Engineer: The target is a DUF3303 domain-containing protein from an unclassified Synechococcus, or possibly one domain of it.

Target sequence: MRFAIKWTWPADADAAYCKAHQEVLVGYIKNGCPSDKSDGFEVLERIHFPLKGGIQFVEAINAAKVYKYLDPWFRKWAVNVEVLTALSDEELVSYEESISP

Starting binder sequence: HKFKNVIITMDVNTPEYDHTLTTPVKNATLEEVKEKVEGMVFILQELYLPEELDEPIAKALEEAMKLNDPEEIDKLLKDFFKEYGVDFILEVEN

Backbone model:
């Protein structure tokens, strides 16, 4: 299953929080995104919105794998997250055709 | 001298987490391997472990960075992190 993950800094983020979170995020990326791939889970693409948040597209066998990936970021950094089911053009067409008699 | 393939893995098995962190490094000098170890431990500290462990971790890293054999670095950090529910693994292929 494909998901889109939108995240933002918490509304009460101050300058100290923003600096510390950016340092962790930069370190994570420079060290090869070490949790981006696991059993039944993979980050396909990540785009950052500077000083605000980002969006990630992931492939996972279920939503529990997505939540597992997000959990340390949420518990340690309280990021706001929105998880959306995502379909490609082909997947959307295939779904609609499968339910048409 | 460069190591052809290096893999750093940290299996986090704490009450809160059951996670695996993995980073491969190719054609790395010993100094580059040490930098990657430090970077991976930083991620572990900031995402998975409580702040109270920052000082003991820094001391263990300081001792590990004095070593010149990846197998000795692996053993020291493996023995250290075991107490905290983390299985540290440094694999090196020459």
């Amino acid at each position: 299953m494909r998901f889109a993950i939108k995240w933002t800094w918490p509304a009460d983020a101050d300058a100290a929080y923003c600096k510390a979170h950016q340092e962790v995020l930069v370190g994570y990326i420079k060290n090869g995104c070490p949790s981006d791939k696991s059993d039944g889970f993979e980050v396909l693409e990540r785009i950052h919105f500077p000083l605000k948040g980002g969006i990630q597209f992931v492939e996972a066998i279920n939503a529990a794998k997505v939540y597992k990936y997000l959990d340390p970021w949420f518990r340690k950094w309280a990021v706001n997250v929105e998880v959306l089911t995502a379909l490609s053009d082909e997947e959307l067409v295939s779904y609609e055709e499968s339910i048409s008699p | 001298h460069k190591f052809k393939n290096v893999i750093i893995t940290m299996d986090v098995n704490t009450p809160e987490y059951d996670h695996t962190l993995t980073t491969p490094v190719k054609n790395a000098t010993l100094e580059e391997v040490k930098e990657k170890v430090e970077g991976m431990v930083f991620i572990l500290q900031e995402l998975y472990l409580p702040e109270e462990l920052d000082e003991p971790i820094a001391k263990a890293l300081e001792e590990a960075m004095k070593l010149n054999d990846p197998e000795e670095i692996d053993k020291l950090l493996k023995d250290f992190f075991k107490e905290y529910g983390v299985d540290f693994i440094l694999e090196v292929e020459n």

Analyst: All the structures and binding outcomes here are computed, and none has been measured.

Engineer: Should I expect T23I with L47V to boost the starting design's binding?

Analyst: No, expect a decline. The binder's Thr23 hydrogen-bonds to the backbone of target Asn31, whereas isoleucine can only rest against that loop region. The shorter Val47 keeps target Trp73 and picks up Pro72 but loses Val24. Either loss could be responsible, and new hydrogen bonds elsewhere don't compensate. The starting sequence remains the working design.

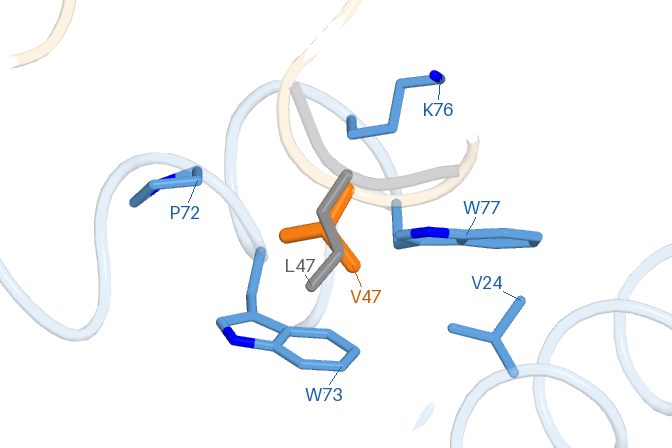
L47V near target Val24, Pro72 and Trp73, with the old side chain gray, the new one orange and target residues blue. Each close-up shows one of several predicted models, with close polar atoms joined by dashes; the text follows the consensus of the predictions, so the two can differ.

Engineer: Characterise the binding outcome of T22K.

Analyst: Predicted binding is essentially unchanged. Binder residue 22 hydrogen-bonds to target Pro34 backbone to backbone, which lysine does as readily as threonine. The substitution isn't kept.

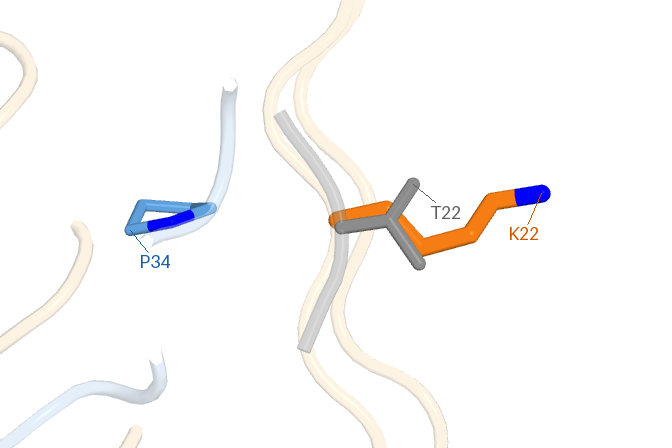
T22K beside target Pro34.

Engineer: Is D18N with G39I expected to increase affinity for the target?

Analyst: No, a large decrease is expected, and the mutant has no reliable placement on the target. The binder's Asp18 had a backbone hydrogen bond to target Lys68, and Gly39 just grazed target Asn31. Removing a negative charge near lysine could hurt, as could filling glycine's space with a branched side chain.

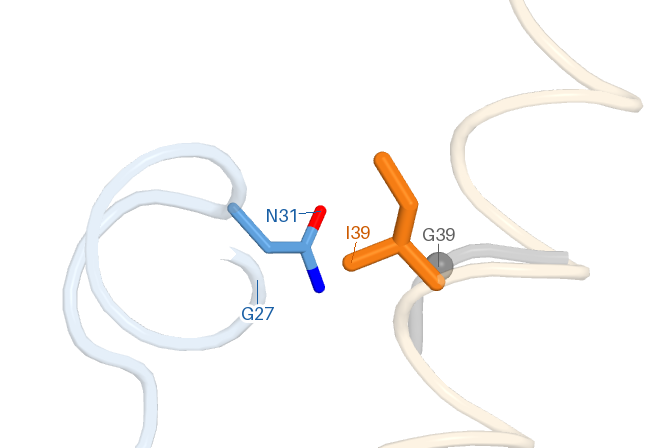
G39I with target Gly27 and Asn31.

Engineer: Describe how the L21M, I43L mutant binds compared with the working design.

Analyst: It is predicted to bind more tightly, and becomes the working design. On the binder's strand, Met21 keeps target Pro34 but gives up Ser35. In its first helix, Leu43 keeps target Gly27, Tyr28 and Pro34 but gives up Asn31. Both stay hydrophobic while shedding polar neighbours, so the fit may be better, though neither can take the credit alone.

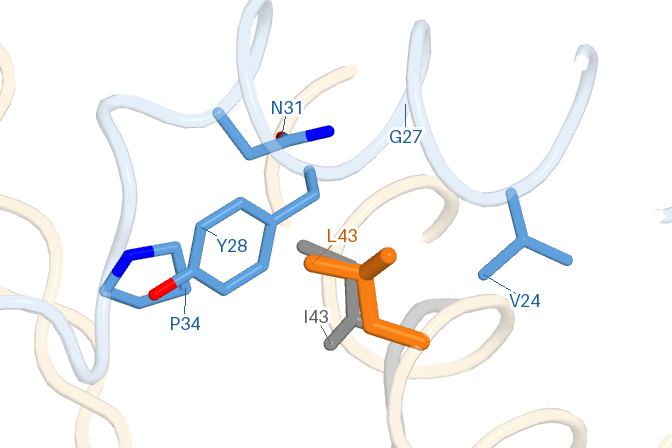
I43L among target Gly27, Tyr28, Asn31 and Pro34.

Engineer: Should I expect E46K to boost binding?

Analyst: Yes, a boost is likely, and Lys46 joins the working design. Like the glutamate, this binder lysine lies against target Val24 and Trp77 and makes a backbone hydrogen bond to Trp77. The contacts therefore don't explain the gain. The charge reversal might suit the target's acidic residues, but no new salt bridge appears.

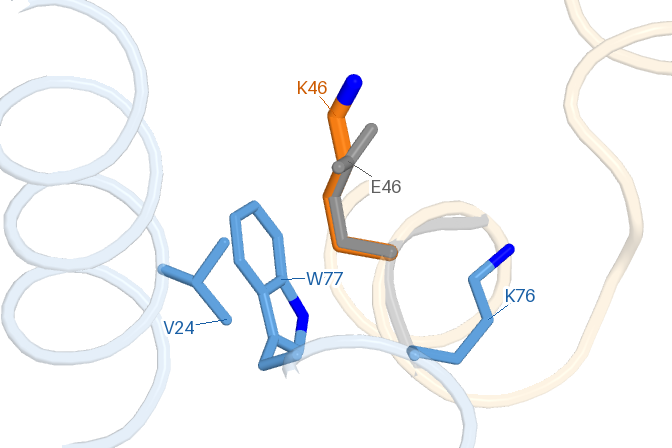
E46K near target Val24, Lys76 and Trp77.

Engineer: Characterise the binding outcome of K26E.

Analyst: Binding is modelled as about the same. Binder position 26 makes no lasting contact with the target in either form, which probably explains why its charge matters little. Lys26 stays.

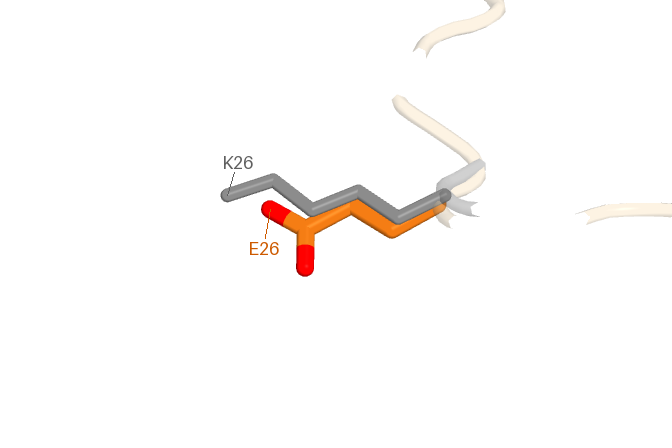
K26E, with no target residue close enough to draw.

Engineer: Is T22I with E83G expected to increase affinity?

Analyst: No, little change is expected, and neither is adopted. The binder's Ile22 preserves the backbone bond to target Pro34, as lysine did. Position 83, in the binder's third helix, doesn't engage the target before or after.

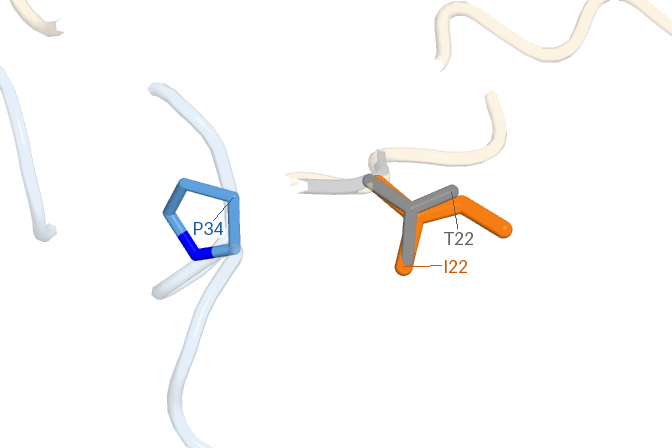
T22I next to target Pro34.

Engineer: Describe how the F42L mutant binds compared with the working design.

Analyst: It is predicted to bind far more weakly. The binder's Phe42 lies against Glu23 and Val24 on a target helix, and leucine holds neither. Although still hydrophobic, it apparently lacks the ring's reach and broad face. Phe42 stays.

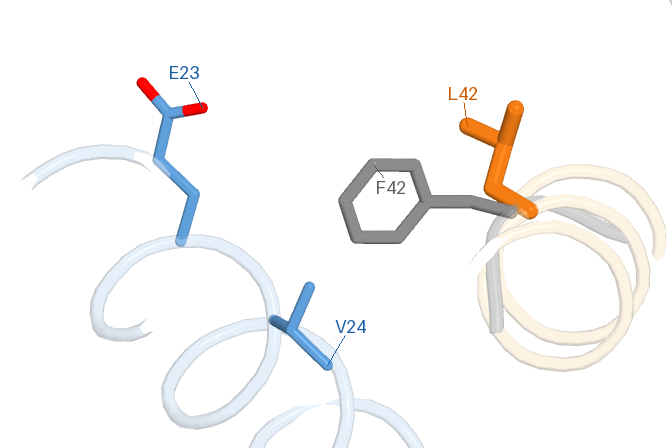
F42L opposite target Glu23 and Val24.

Engineer: Should I expect G39E to boost binding?

Analyst: No, expect a decline. Where the binder's Gly39 hardly met target Asn31, glutamate hydrogen-bonds to it, and binder Lys36 and Met40 also gain contact with Asn31. Those additions don't explain the drop. Together with the G39I mutant, it suggests that a side chain here crowds the interface, so glycine stays.

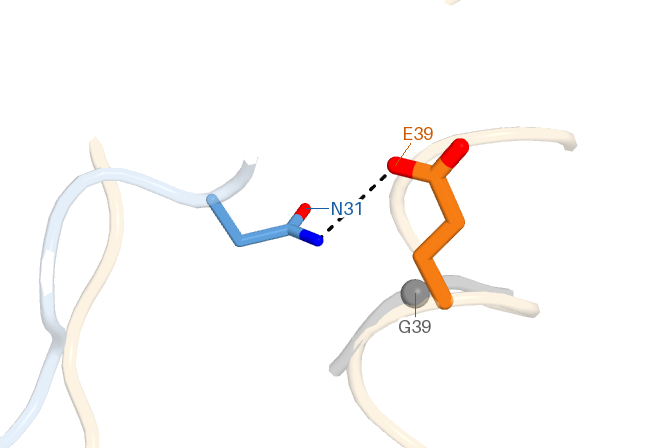
G39E beside target Asn31.

Engineer: Characterise the binding outcome of H19Y with M21S.

Analyst: Predicted binding is severely impaired, with no dependable bound arrangement. The binder's His19 hydrogen-bonded to the backbone of target Lys68 and touched Lys68 and Pro72, while Met21 covered target Pro34. Tyrosine may be too long for that bond, or serine too small and polar for the proline. Both are dropped.

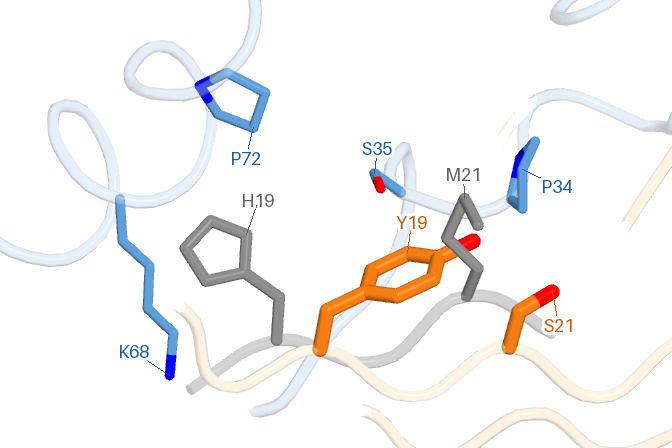
H19Y and M21S with target Pro34, Ser35, Lys68 and Pro72.

Engineer: Is D18P with M21F expected to increase affinity?

Analyst: No, a large decrease is expected. The binder's Pro18 retains the backbone bond to target Lys68, and Phe21 still meets Pro34. The damage is next door: binder Tyr17 loses target Pro72 and Arg75, and His19 loses its bond to the Lys68 backbone. Proline may distort the strand, though the bulkier phenylalanine could also shift it.

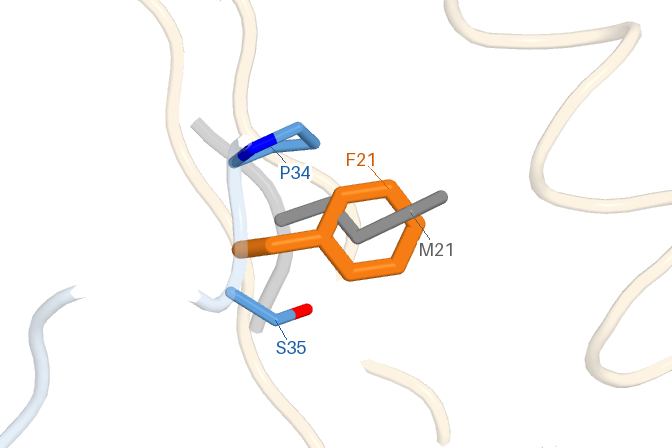
M21F near target Pro34 and Ser35.

Engineer: Describe how the H19V, L47Y mutant binds compared with the working design.

Analyst: It is predicted to bind much more weakly, and its position on the target is uncertain. Valine's side chain cannot replace the hydrogen bond from binder His19 to target Lys68. Tyrosine adds bulk and a hydroxyl where binder Leu47 nestled against target Val24 and Trp73. Either could be the problem.

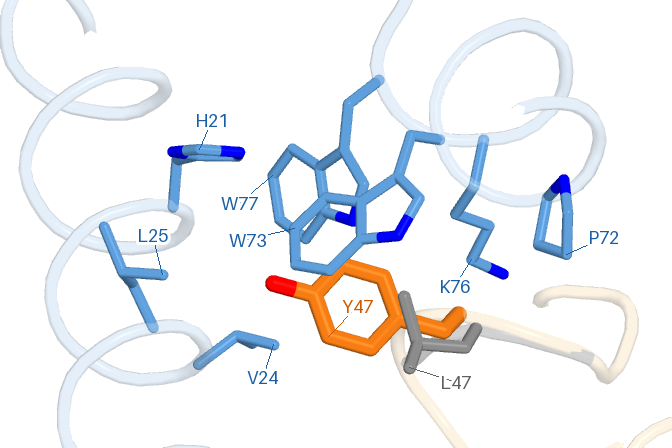
L47Y among target Val24, Pro72, Trp73 and Trp77.

Engineer: Should I expect Y17G with H19T to boost binding?

Analyst: No, a decline is likely. The binder's loop residue Tyr17 spread across target Asp71, Pro72 and Arg75, and glycine abandons that patch. Thr19 only brushes target Lys68, perhaps being too short to make histidine's hydrogen bond. The working design stands.

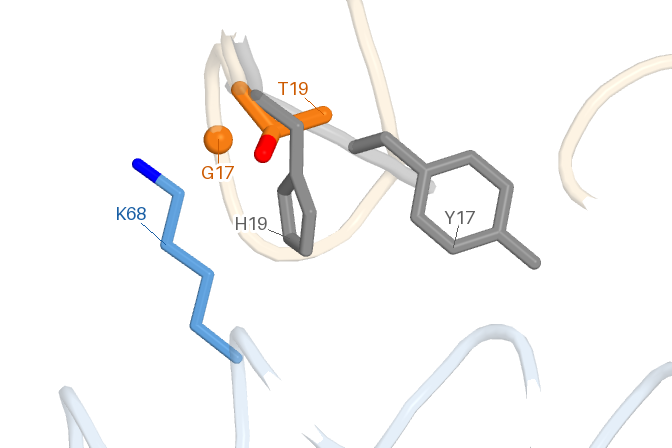
Y17G and H19T near target Lys68, with the old binder laid onto the new pose.

Engineer: Characterise the binding outcome of P15G with H19N.

Analyst: Predicted binding is improved, and both enter the working design. The binder's Asn19 keeps the hydrogen bond to the target's Lys68 backbone without histidine's packing against Lys68 and Pro72, suggesting that the bond matters more than the ring. Binder Thr20 gains a backbone bond to target Ser35, while Lys46 stops leaning on target Trp77. Binder position 15 has no stable target contact either way, but glycine might relax the loop, so the credit can't be assigned.

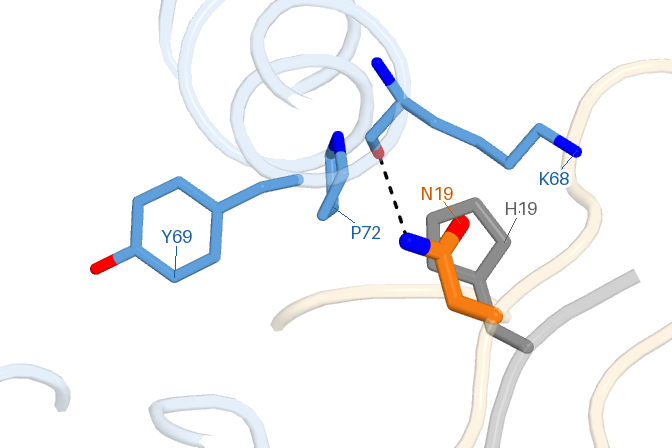
H19N with target Lys68, Tyr69 and Pro72.

Engineer: Is L43T with K46L expected to increase affinity?

Analyst: No, a steep decrease is expected, and no trustworthy complex emerges. The binder's Leu43 sat against target Gly27, Tyr28 and Pro34, which smaller, polar threonine would probably cover poorly. Leucine at 46 removes the charge and slender chain that lay beside target Val24. Their effects can't be separated, and neither is kept.

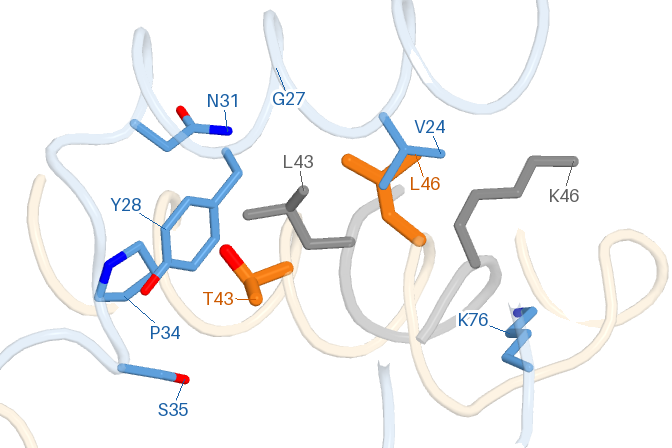
L43T and K46L near target Val24, Gly27, Tyr28 and Pro34.

Engineer: Describe how the Y17I mutant binds compared with the working design.

Analyst: It is predicted to bind far more weakly. The binder's Ile17 only skims target Asp71 and Arg75 and loses Pro72. Binder Asp18 also loses its salt bridge to target Lys68, and Gln45 its backbone bond to target Lys76. With the earlier glycine mutant, this suggests that tyrosine's flat ring steadies this part of the interface.

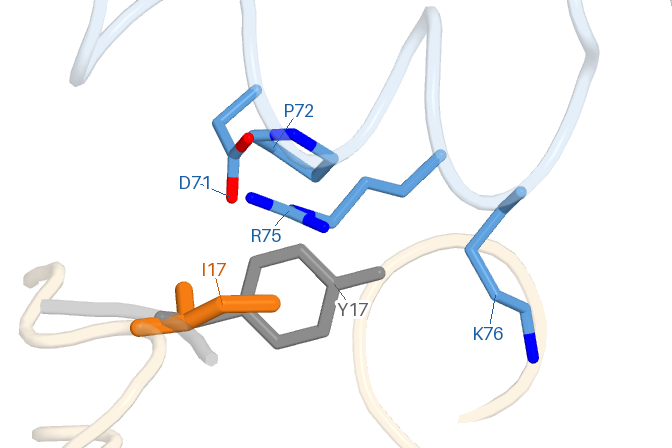
Y17I facing target Asp71, Pro72 and Arg75.

Engineer: Should I expect Y48L to boost binding?

Analyst: No, expect a sharp decline. The binder's Leu48 touches target Pro72 as tyrosine did, but binder Thr20 loses its backbone bond to target Ser35. The ring may help seat the neighbouring strand, though the contacts only partly explain so large a drop. Tyr48 stays.

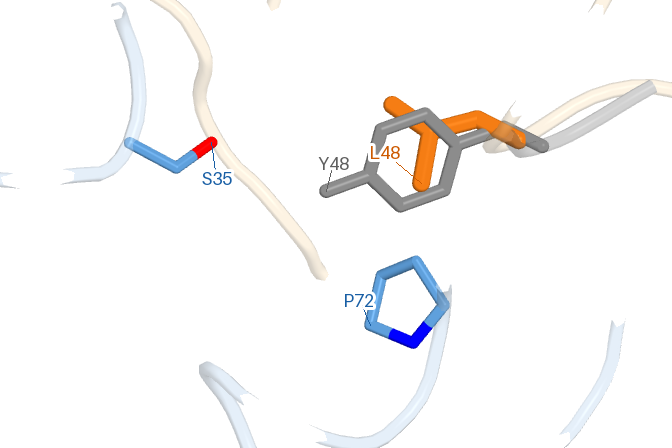
Y48L with target Ser35 and Pro72.

Engineer: Characterise the binding outcome of G39Y with K46W.

Analyst: Predicted binding is greatly impaired, and the mutant can't be placed with confidence. Tyrosine at binder position 39 may crowd target Asn31, consistent with the other replacements for that glycine. Tryptophan may also be too bulky where binder Lys46 ran past target Val24 and bonded through its backbone to Trp77.

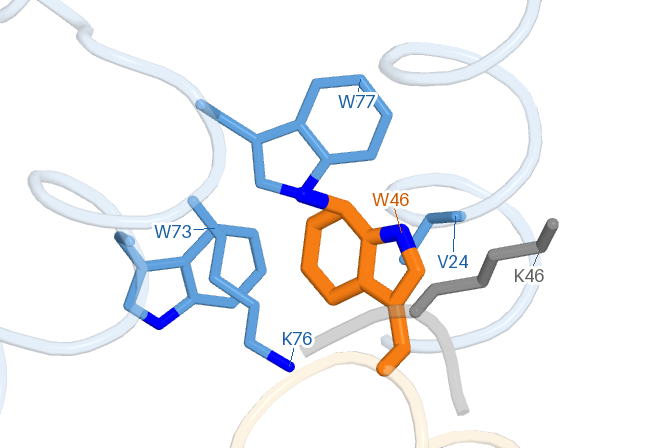
K46W near target Val24, Trp73, Lys76 and Trp77.

Engineer: Is M21V with L47Y expected to increase affinity?

Analyst: No, a large decrease is expected, without a credible docking arrangement. Valine may not reach target Pro34 as binder Met21 did, and tyrosine may overfill binder Leu47's place among target Val24, Pro72 and Trp73. Both Tyr47 mutants fare badly, but each carries another substitution, so the blame remains uncertain.

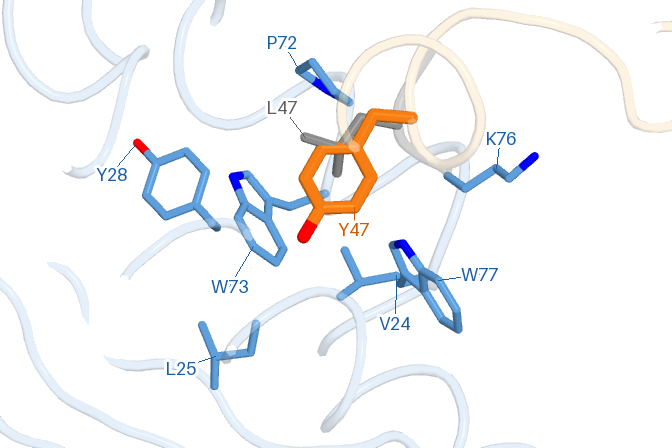
L47Y surrounded by target Val24, Tyr28, Pro72 and Trp73.

Engineer: Which design is best overall?

Analyst: The working design carrying P15G, H19N, L21M, I43L and E46K. It is predicted to bind far better than the start, with a confidently modelled interface.

Final binder sequence: HKFKNVIITMDVNTGEYDNTMTTPVKNATLEEVKEKVEGMVFLLQKLYLPEELDEPIAKALEEAMKLNDPEEIDKLLKDFFKEYGVDFILEVEN

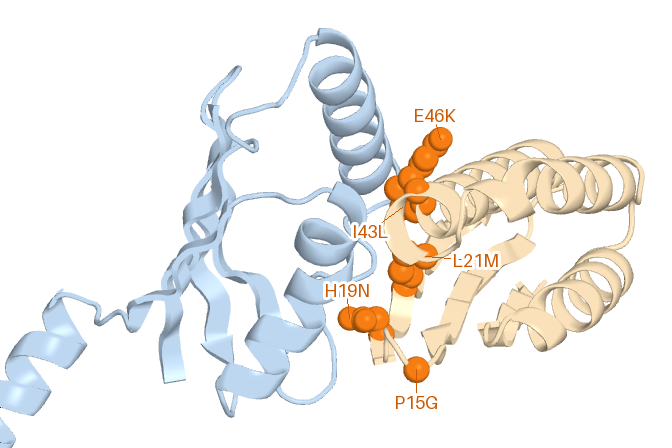
The final complex, with the target pale blue, the binder pale orange and side chains that differ from the start as orange spheres.

Engineer: What does this target want from a binder?

Analyst: The predictions favor aromatic rings at three binder positions: Tyr17 over target Asp71, Pro72 and Arg75, Phe42 against Glu23 and Val24, and Tyr48 on Pro72. An aliphatic replacement is costly at each. They also favor medium-sized hydrophobic side chains, with binder Met21 and Leu43 around target Pro34 and Leu47 against Val24, Pro72 and Trp73, though that evidence comes from paired substitutions.

Along the binder's strand, they favor Asp18 for a salt bridge to target Lys68, Asn19 for a hydrogen bond to that residue's backbone, and Thr23 for one to the Asn31 backbone. Binder position 22 bonds through its own backbone and tolerates varied side chains. In the binder's helix, lysine is preferred to glutamate at 46, and glycine is preferred at 39.

The predictions argue against adding bulk at binder positions 39, 46 or 47, putting proline at 18, shrinking 21 or 43, or giving up the hydrogen bond at 19.